Student: The target is an HPr-rel-A system PqqD family peptide chaperone from Oxalobacteraceae.

Target sequence: MSKPMIWHIISPLSLHMRVWGNEAVAYDALSGNTHLLSLAAAQVLAKIREAPAHAASLAQVLTDLAPGESIDESHAKLEAILAELAGIFLITPAAP

Starting nanobody: QVQLVESGGGLVQAGGSLRLSCAASGSISSAIFTGWYRQAPGKQRELVAAIGSNGRTAYADSVKGRFTLSRDNAKNTVYLQMNSLKPEDTAVYYCNVLSRRQYWGQGTQVTVSS

Predicted complex (target, then binder):
Amino acid sequence: MSKPMIWHIISPLSLHMRVWGNEAVAYDALSGNTHLLSLAAAQVLAKIREAPAHAASLAQVLTDLAPGESIDESHAKLEAILAELAGIFLITPAAP
Amino acid sequence: QVQLVESGGGLVQAGGSLRLSCAASGSISSAIFTGWYRQAPGKQRELVAAIGSNGRTAYADSVKGRFTLSRDNAKNTVYLQMNSLKPEDTAVYYCNVLSRRQYWGQGTQVTVSS
């Protein structure tokens, strides 16, 4: 039986964010990389920074941003956002 | 299910080199990222190097300039070339693949003597 993934910041002490308007910049001191994020991606990342989280709670962040969307649309957007954030090495599921 | 097998670890003098390999039982070309973590005794597992599906890489500051990650998609294998090794690099090195699921190898020991 597969375990639901709990997402967390790869290096919480190394992650720095600045948010303004509909954009955010994330700097990861561990990797030295700087990233421009959409509002949705920034809100998901900020939620994970508050506490490690399951996809269900993160999908609520997206529902709050676009209340007319179906739950399926919110989960599809979340999958894309999580893949983006993991692909730039900011988040990862918990290790075994 | 993807299985990951690390190889290339061992004992080496400070200043020496090792090349780690991680062979995957399935395709890793579309993985969100593939890379290496390490865990020293009494410490938490930490990211060393990773490469994403688009070829973008990240390295921990402690290994930049000394370690190089590469990927051979035809062989479903990722490599970590470790040069200028220091005693502080002593750890178990774990291969990691993130896709719809997260996969870990069993680890390979690297020991750097002073």

Tutor: All structures and binding outcomes here are predictions, with no measurements behind them.

Student: Numbering each chain sequentially, the binder's Ile32 in CDR1 rests on target Ala83 and Ala86, and its Phe33 on target Phe89. Do I32L and F33W make a better binder?

Tutor: No, a worse one is predicted, so the starting design remains our reference. The variant has no reliable pose, and the effects of the substitutions cannot be separated.

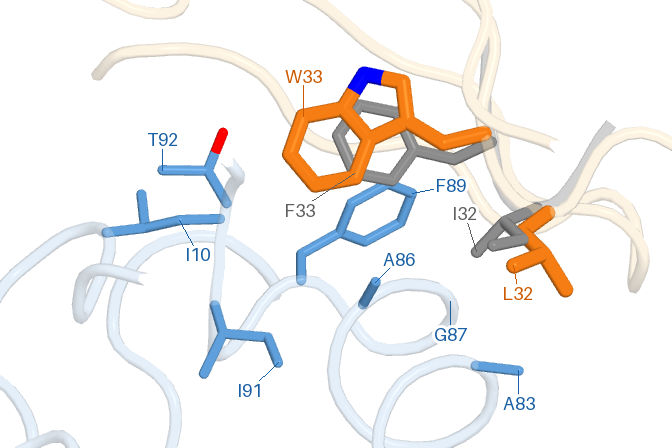
I32L and F33W near target Ala83, Ala86 and Phe89, with old side chains gray, new ones orange and target residues blue. The close-ups each come from a single predicted structure, whose polar contacts are dashed; some don't hold up in repeat predictions, and the text doesn't count them.

Student: Ile51 in CDR2 grazes target Phe89, and Arg101 in CDR3 hydrogen-bonds to target Ser2. Are I51W and R101V tolerated without loss of affinity?

Tutor: Yes, with predicted affinity about unchanged, so the reference stays. Trp51 still only grazes Phe89, and Val101 merely brushes Ser2. Binder Ser53 gains packing and hydrogen bonds with target Gly87, while binder Gln102 loses its bond to the backbone of target Ala94. The gains and losses may cancel.

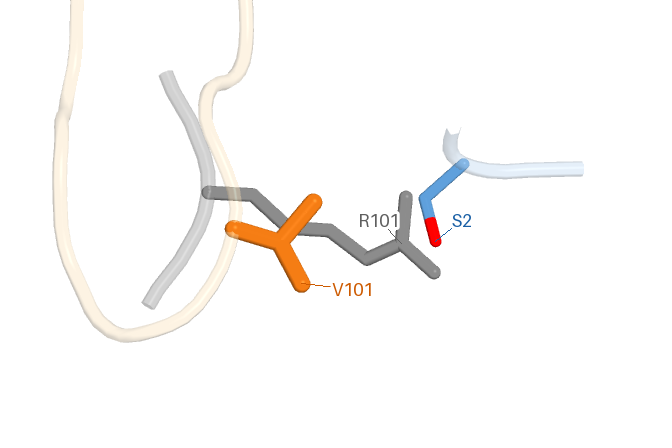
R101V beside target Ser2.

Student: Arg56 in CDR2 lies against target Ile88. Does the R56F variant hold on more tightly?

Tutor: Seemingly not; its predicted grip loosens, and its placement becomes uncertain. A rigid, bulky ring may fit this spot less easily than a flexible arginine.

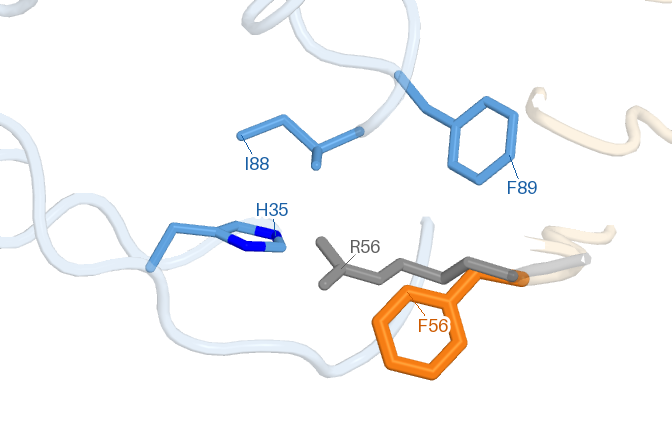
R56F near target His35, Ile88 and Phe89.

Student: Ala58 in CDR2 touches target Phe89, and Arg100 in CDR3 forms a salt bridge with Glu79 on a target helix. Do A58G and R100K improve the binder?

Tutor: No, it is predicted to be worse, with no dependable pose. Glycine removes a packing methyl group, and lysine keeps the charge but changes the reach and hydrogen-bond geometry. Either could matter.

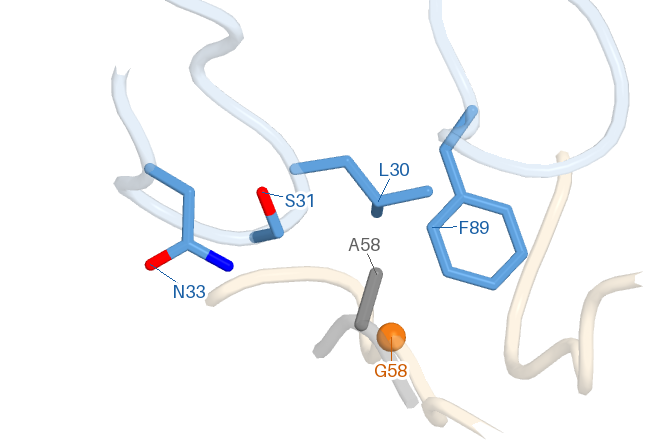
A58G near target Leu30, Ser31 and Phe89.

Student: Are I32F and R101Q tolerated, given that binder Ile32 meets target Ala83 and Ala86, and binder Arg101 bonds to target Ser2?

Tutor: No, predicted affinity falls, and the new contacts are unclear. Since an earlier variant gives up the Ser2 bond at no net cost, I suspect the ring crowds the helix, though it is not tested alone.

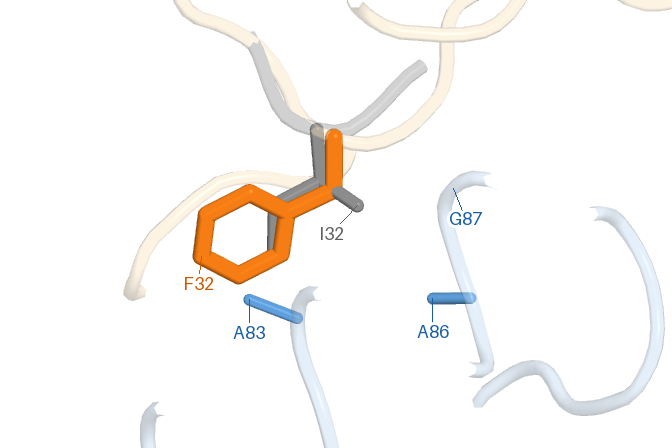
I32F facing target Ala83, Ala86 and Gly87.

Student: Leu98 in CDR3 sits against the target's strand residues Trp7 and Pro93. Does L98Y tighten the hold?

Tutor: Seemingly not; the modelled hold is weaker, and no convincing pose emerges. Tyrosine is longer, flatter and tipped with a hydroxyl, so it may suit this nonpolar patch less well than leucine.

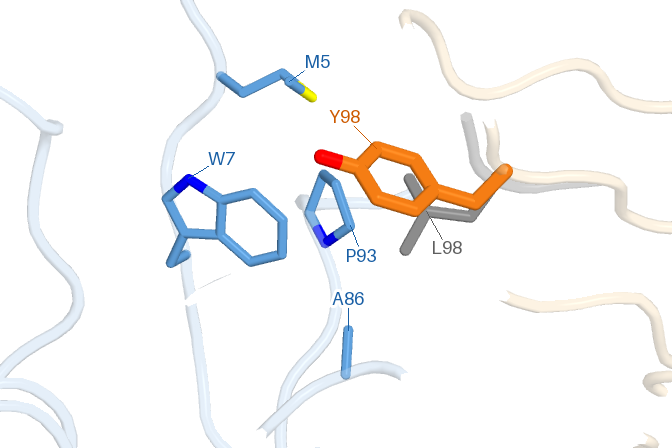
L98Y overlaid on the reference pose, near target Met5, Trp7 and Pro93.

Student: Does A58N make a better binder, replacing the methyl that touches target Phe89?

Tutor: No, the prediction is worse, without a settled binding position. A polar amide may pay for shedding water beside that ring without finding a hydrogen-bond partner.

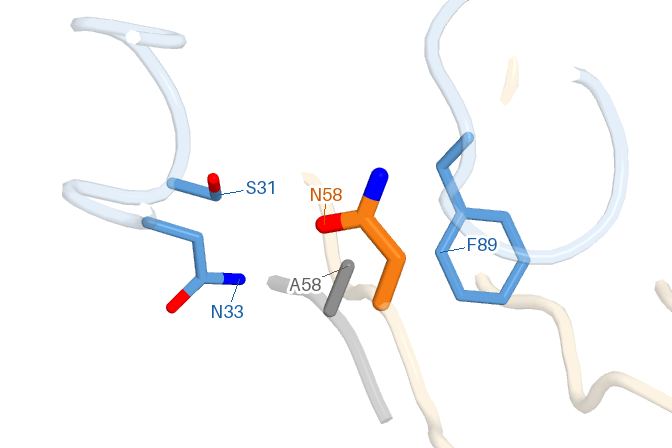
A58N near target Ser31, Asn33 and Phe89.

Student: Are R56S and R101N tolerated? They remove the binder arginines that contact target Ile88 and Ser2, respectively.

Tutor: Yes, computed affinity is about the same, and we keep the reference. Ser56 skims target Phe89, Asn101 skims target Lys3, and binder Gln102 loses its bond to target Ala94. Neither arginine appears essential.

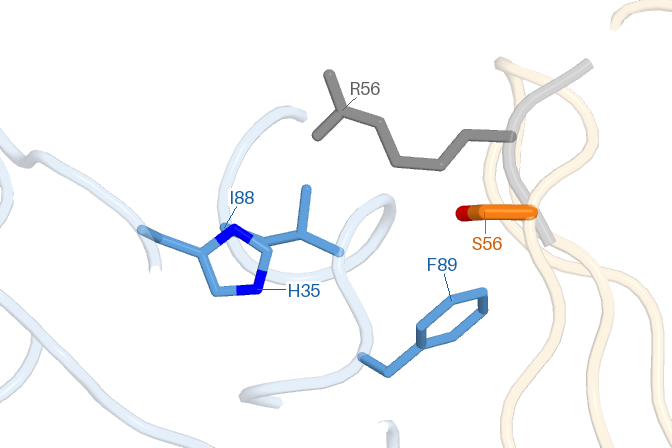
R56S near target His35, Ile88 and Phe89.

Student: Gln102 in CDR3 rests on target Pro93 and hydrogen-bonds to target Thr92 and the backbone of Pro93 and Ala94. Does Q102E, with R56K at the contact with target Ile88, grip more tightly?

Tutor: Seemingly not; the predicted grip loosens and the pose is unresolved. Glutamate's side chain cannot donate hydrogen bonds as glutamine's does, a plausible cause, although Lys56 may contribute.

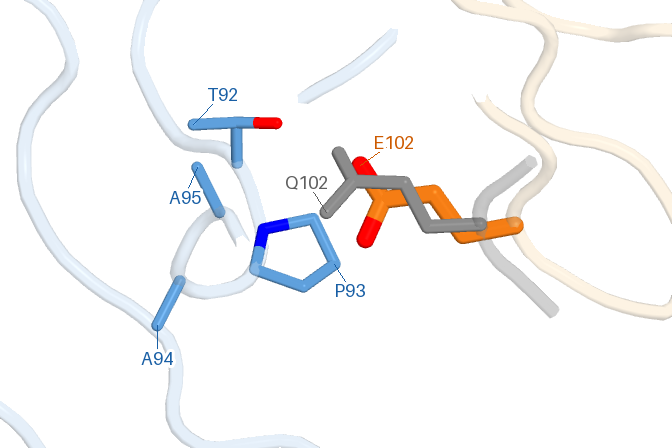
Q102E overlaid on the reference pose, along target Thr92, Pro93 and Ala94.

Student: Binder Ile32 covers target Ala83 and Ala86, and binder Leu98 covers target Trp7 and Pro93. Do I32V and L98F make a better binder?

Tutor: No, a poorer one is predicted, and it cannot be placed reliably. Both side chains stay hydrophobic, which suggests that size or shape matters at one or both sites.

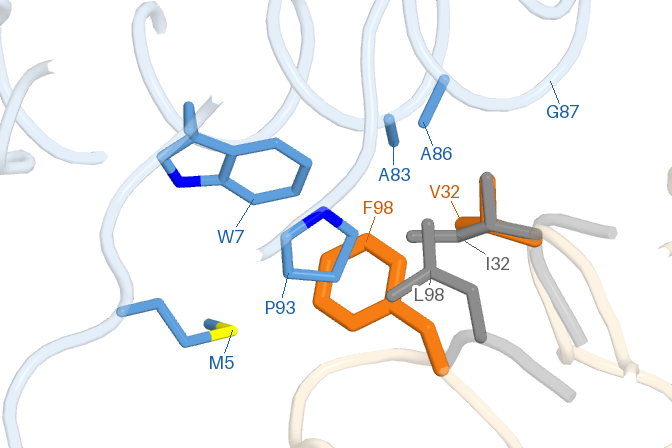
I32V and L98F with target Trp7, Ala83, Ala86 and Pro93.

Student: In CDR2, Gly52 lightly touches target Phe89, and Tyr59 brushes target Leu30 and Ser31. Are G52F and Y59L tolerated?

Tutor: No, computed affinity drops, with no trustworthy pose to inspect. There may be too little room for a ring at position 52, but losing the tyrosine could also hurt.

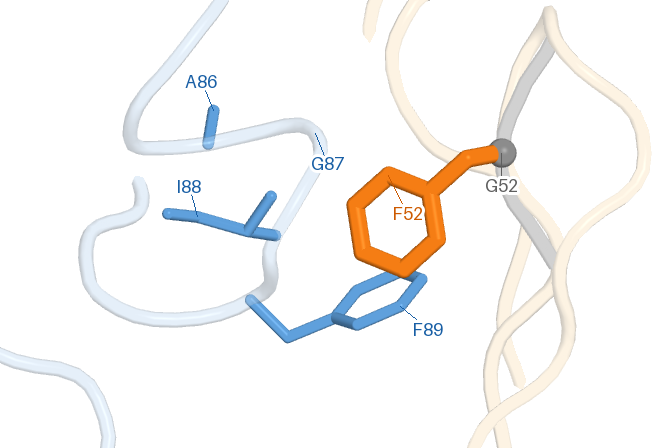
G52F overlaid on the reference pose, near target Gly87, Ile88 and Phe89.

Student: Binder Phe33 leans on target Phe89, which binder Ile51 only just reaches. Does the variant with F33L and I51S hold on more tightly?

Tutor: Seemingly not; a looser hold is predicted, and there are no reliable contacts to explain it. Position 51 usually faces a nanobody's core, so serine might unsettle CDR2, but that is conjecture.

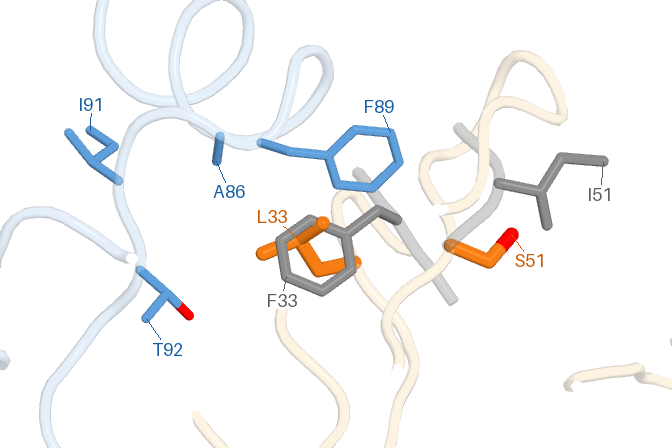
F33L and I51S near target Ala86, Phe89 and Thr92.

Student: Do F33T and R56N improve the binder? The old side chains contact target Phe89 and Ile88, respectively.

Tutor: No, the pair is predicted to bind worse, and its pose is uncertain. Shortening both side chains may leave too little packing on this part of the target, though neither can be blamed individually.

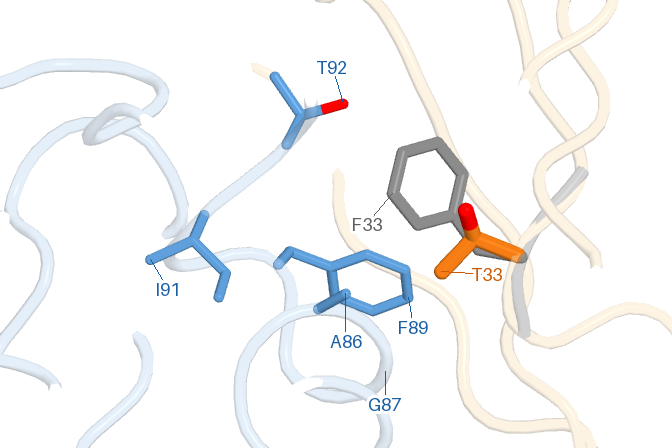
F33T overlaid on the reference pose, near target Ala86, Phe89 and Thr92.

Student: Are Y59E and R101P tolerated? Binder Tyr59 grazes target Leu30 and Ser31, and binder Arg101 bonds to target Ser2.

Tutor: Yes, expected affinity is similar, so the starting design is still the reference. The binder adopts a different pose, with Glu59 brushing target Leu13 and Pro101 making no lasting contact. A similar outcome need not mean the same interface.

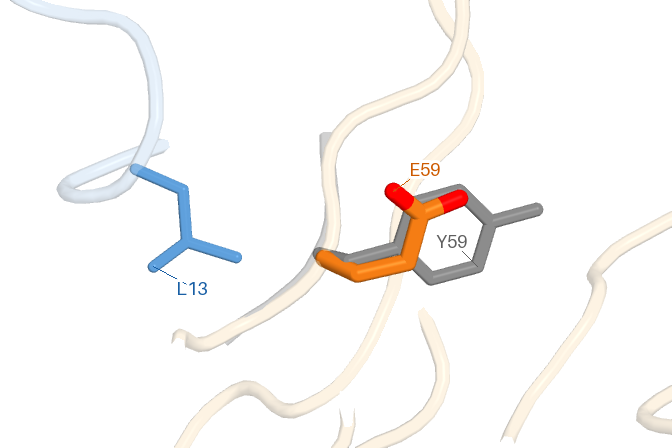
Y59E beside target Leu13, with the old binder overlaid on the variant's pose.

Student: In CDR2, Ala50 rests on target Phe89, while Gly52 hardly reaches it. Do A50L and G52S give a tighter hold?

Tutor: Seemingly yes; predicted binding improves, and this variant becomes the reference. Leu50 and Ser52 both press against Phe89, and binder Phe33 gains contact with target Thr92. Modestly larger side chains probably fill space around the target's ring, with the credit going to the pair.

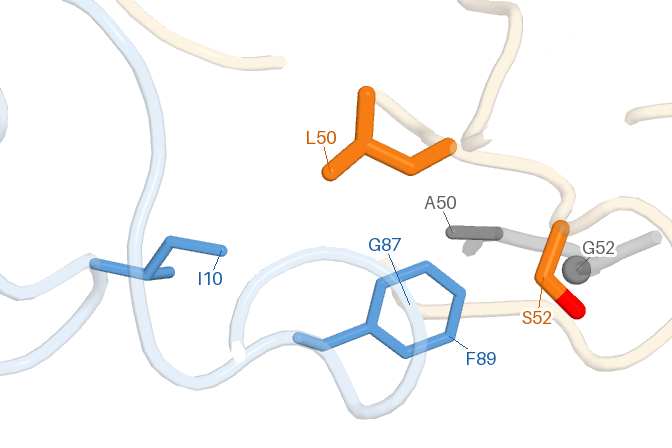
A50L and G52S with target Ile10, Gly87 and Phe89.

Student: In this reference, Ser53 in CDR2 has no stable target contact, and binder Ala58 touches target Phe89. Do S53R and A58H make a better binder?

Tutor: Yes, they are predicted to, and both join the reference. Arg53 also lacks a stable contact, while His58 lies against Phe89. Histidine may offer ring packing that glycine and asparagine cannot, but its neighbours have changed too, and an indirect effect of Arg53 is possible.

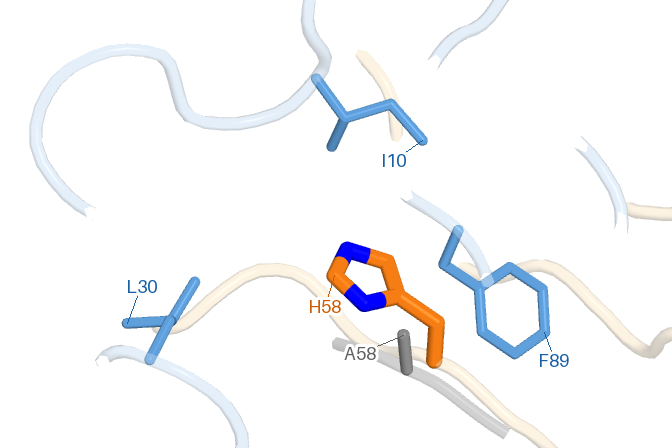
A58H near target Ile10, Leu30 and Phe89.

Student: Binder Ile32 still meets target Ala83 and Ala86, while binder Gln102 rests on target Pro93 and bonds to the Ala94 backbone. Are I32F and Q102D tolerated?

Tutor: No, predicted affinity falls sharply, leaving no credible pose, and the reference stands. Phenylalanine may crowd the helix, and the shorter, charged aspartate may miss glutamine's contacts. Both variants containing I32F fare worse, but neither isolates it.

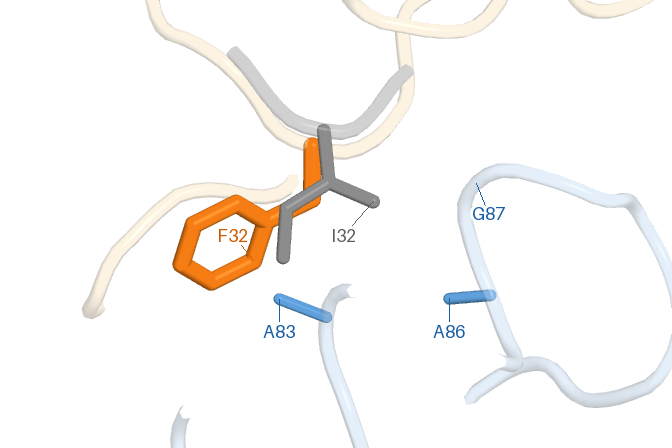
I32F overlaid on the reference pose, facing target Ala83, Ala86 and Gly87.

Student: Binder Phe33 now lies against target Ala86 and Thr92. Does the F33T variant hold on more tightly?

Tutor: Seemingly yes, with a large predicted gain, and it becomes the reference. Thr33 contacts target Phe89 instead. Its small, branched side chain may let that ring settle among binder Leu50, Ser52 and His58. The same substitution fares worse alongside R56N in the starting design, so its value appears to depend on the reshaped CDR2, on keeping Arg56, or on both.

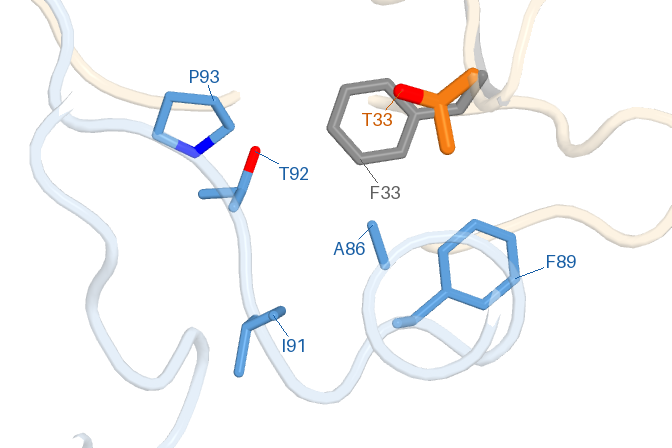
F33T near target Ala86, Phe89 and Thr92.

Student: Which design is best overall?

Tutor: This one, carrying F33T, A50L, G52S, S53R and A58H. It is predicted to bind far better than the start, and its interface is modelled with confidence.

Final sequence: QVQLVESGGGLVQAGGSLRLSCAASGSISSAITTGWYRQAPGKQRELVALISRNGRTHYADSVKGRFTLSRDNAKNTVYLQMNSLKPEDTAVYYCNVLSRRQYWGQGTQVTVSS

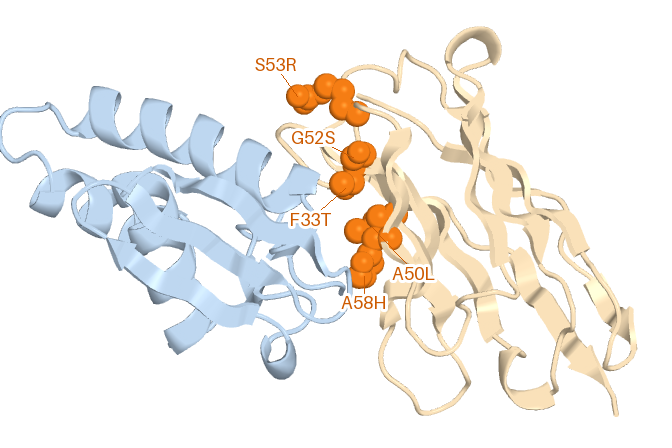
The whole final complex, with the target pale blue, the binder pale orange and side chains that differ from the start as orange spheres.

Student: What does this target want from a binder?

Tutor: The predictions favor a close fit around Phe89, in a target loop. The binder supplies small side chains at Thr33 and Ser52, an aliphatic one at Leu50, a flexible one at Arg56, and a ring at His58, which also reaches target Ile10.

They also favor keeping the surrounding contacts. On the target helix, the binder's branched Ile32 covers Ala83 and Ala86, and its Arg100 pairs with Glu79. Binder Leu98 fits target Trp7 and Pro93, while the neutral Gln102 rests on that proline and bonds to the target's Ala94 backbone. Framework Tyr37, Arg45 and Trp104 meet the target's tail at Ala95, the latter two also at Pro96.

Taken singly in the starting design, phenylalanine at binder position 56, asparagine at 58 and tyrosine at 98 are disfavored. Paired substitutions also argue, less firmly, against replacing Ile32, putting a large ring at 52 or placing an acid at 102. Position 101 seems forgiving. At position 33, the favored side chain appears to depend on what else surrounds target Phe89, so those positions are best chosen together.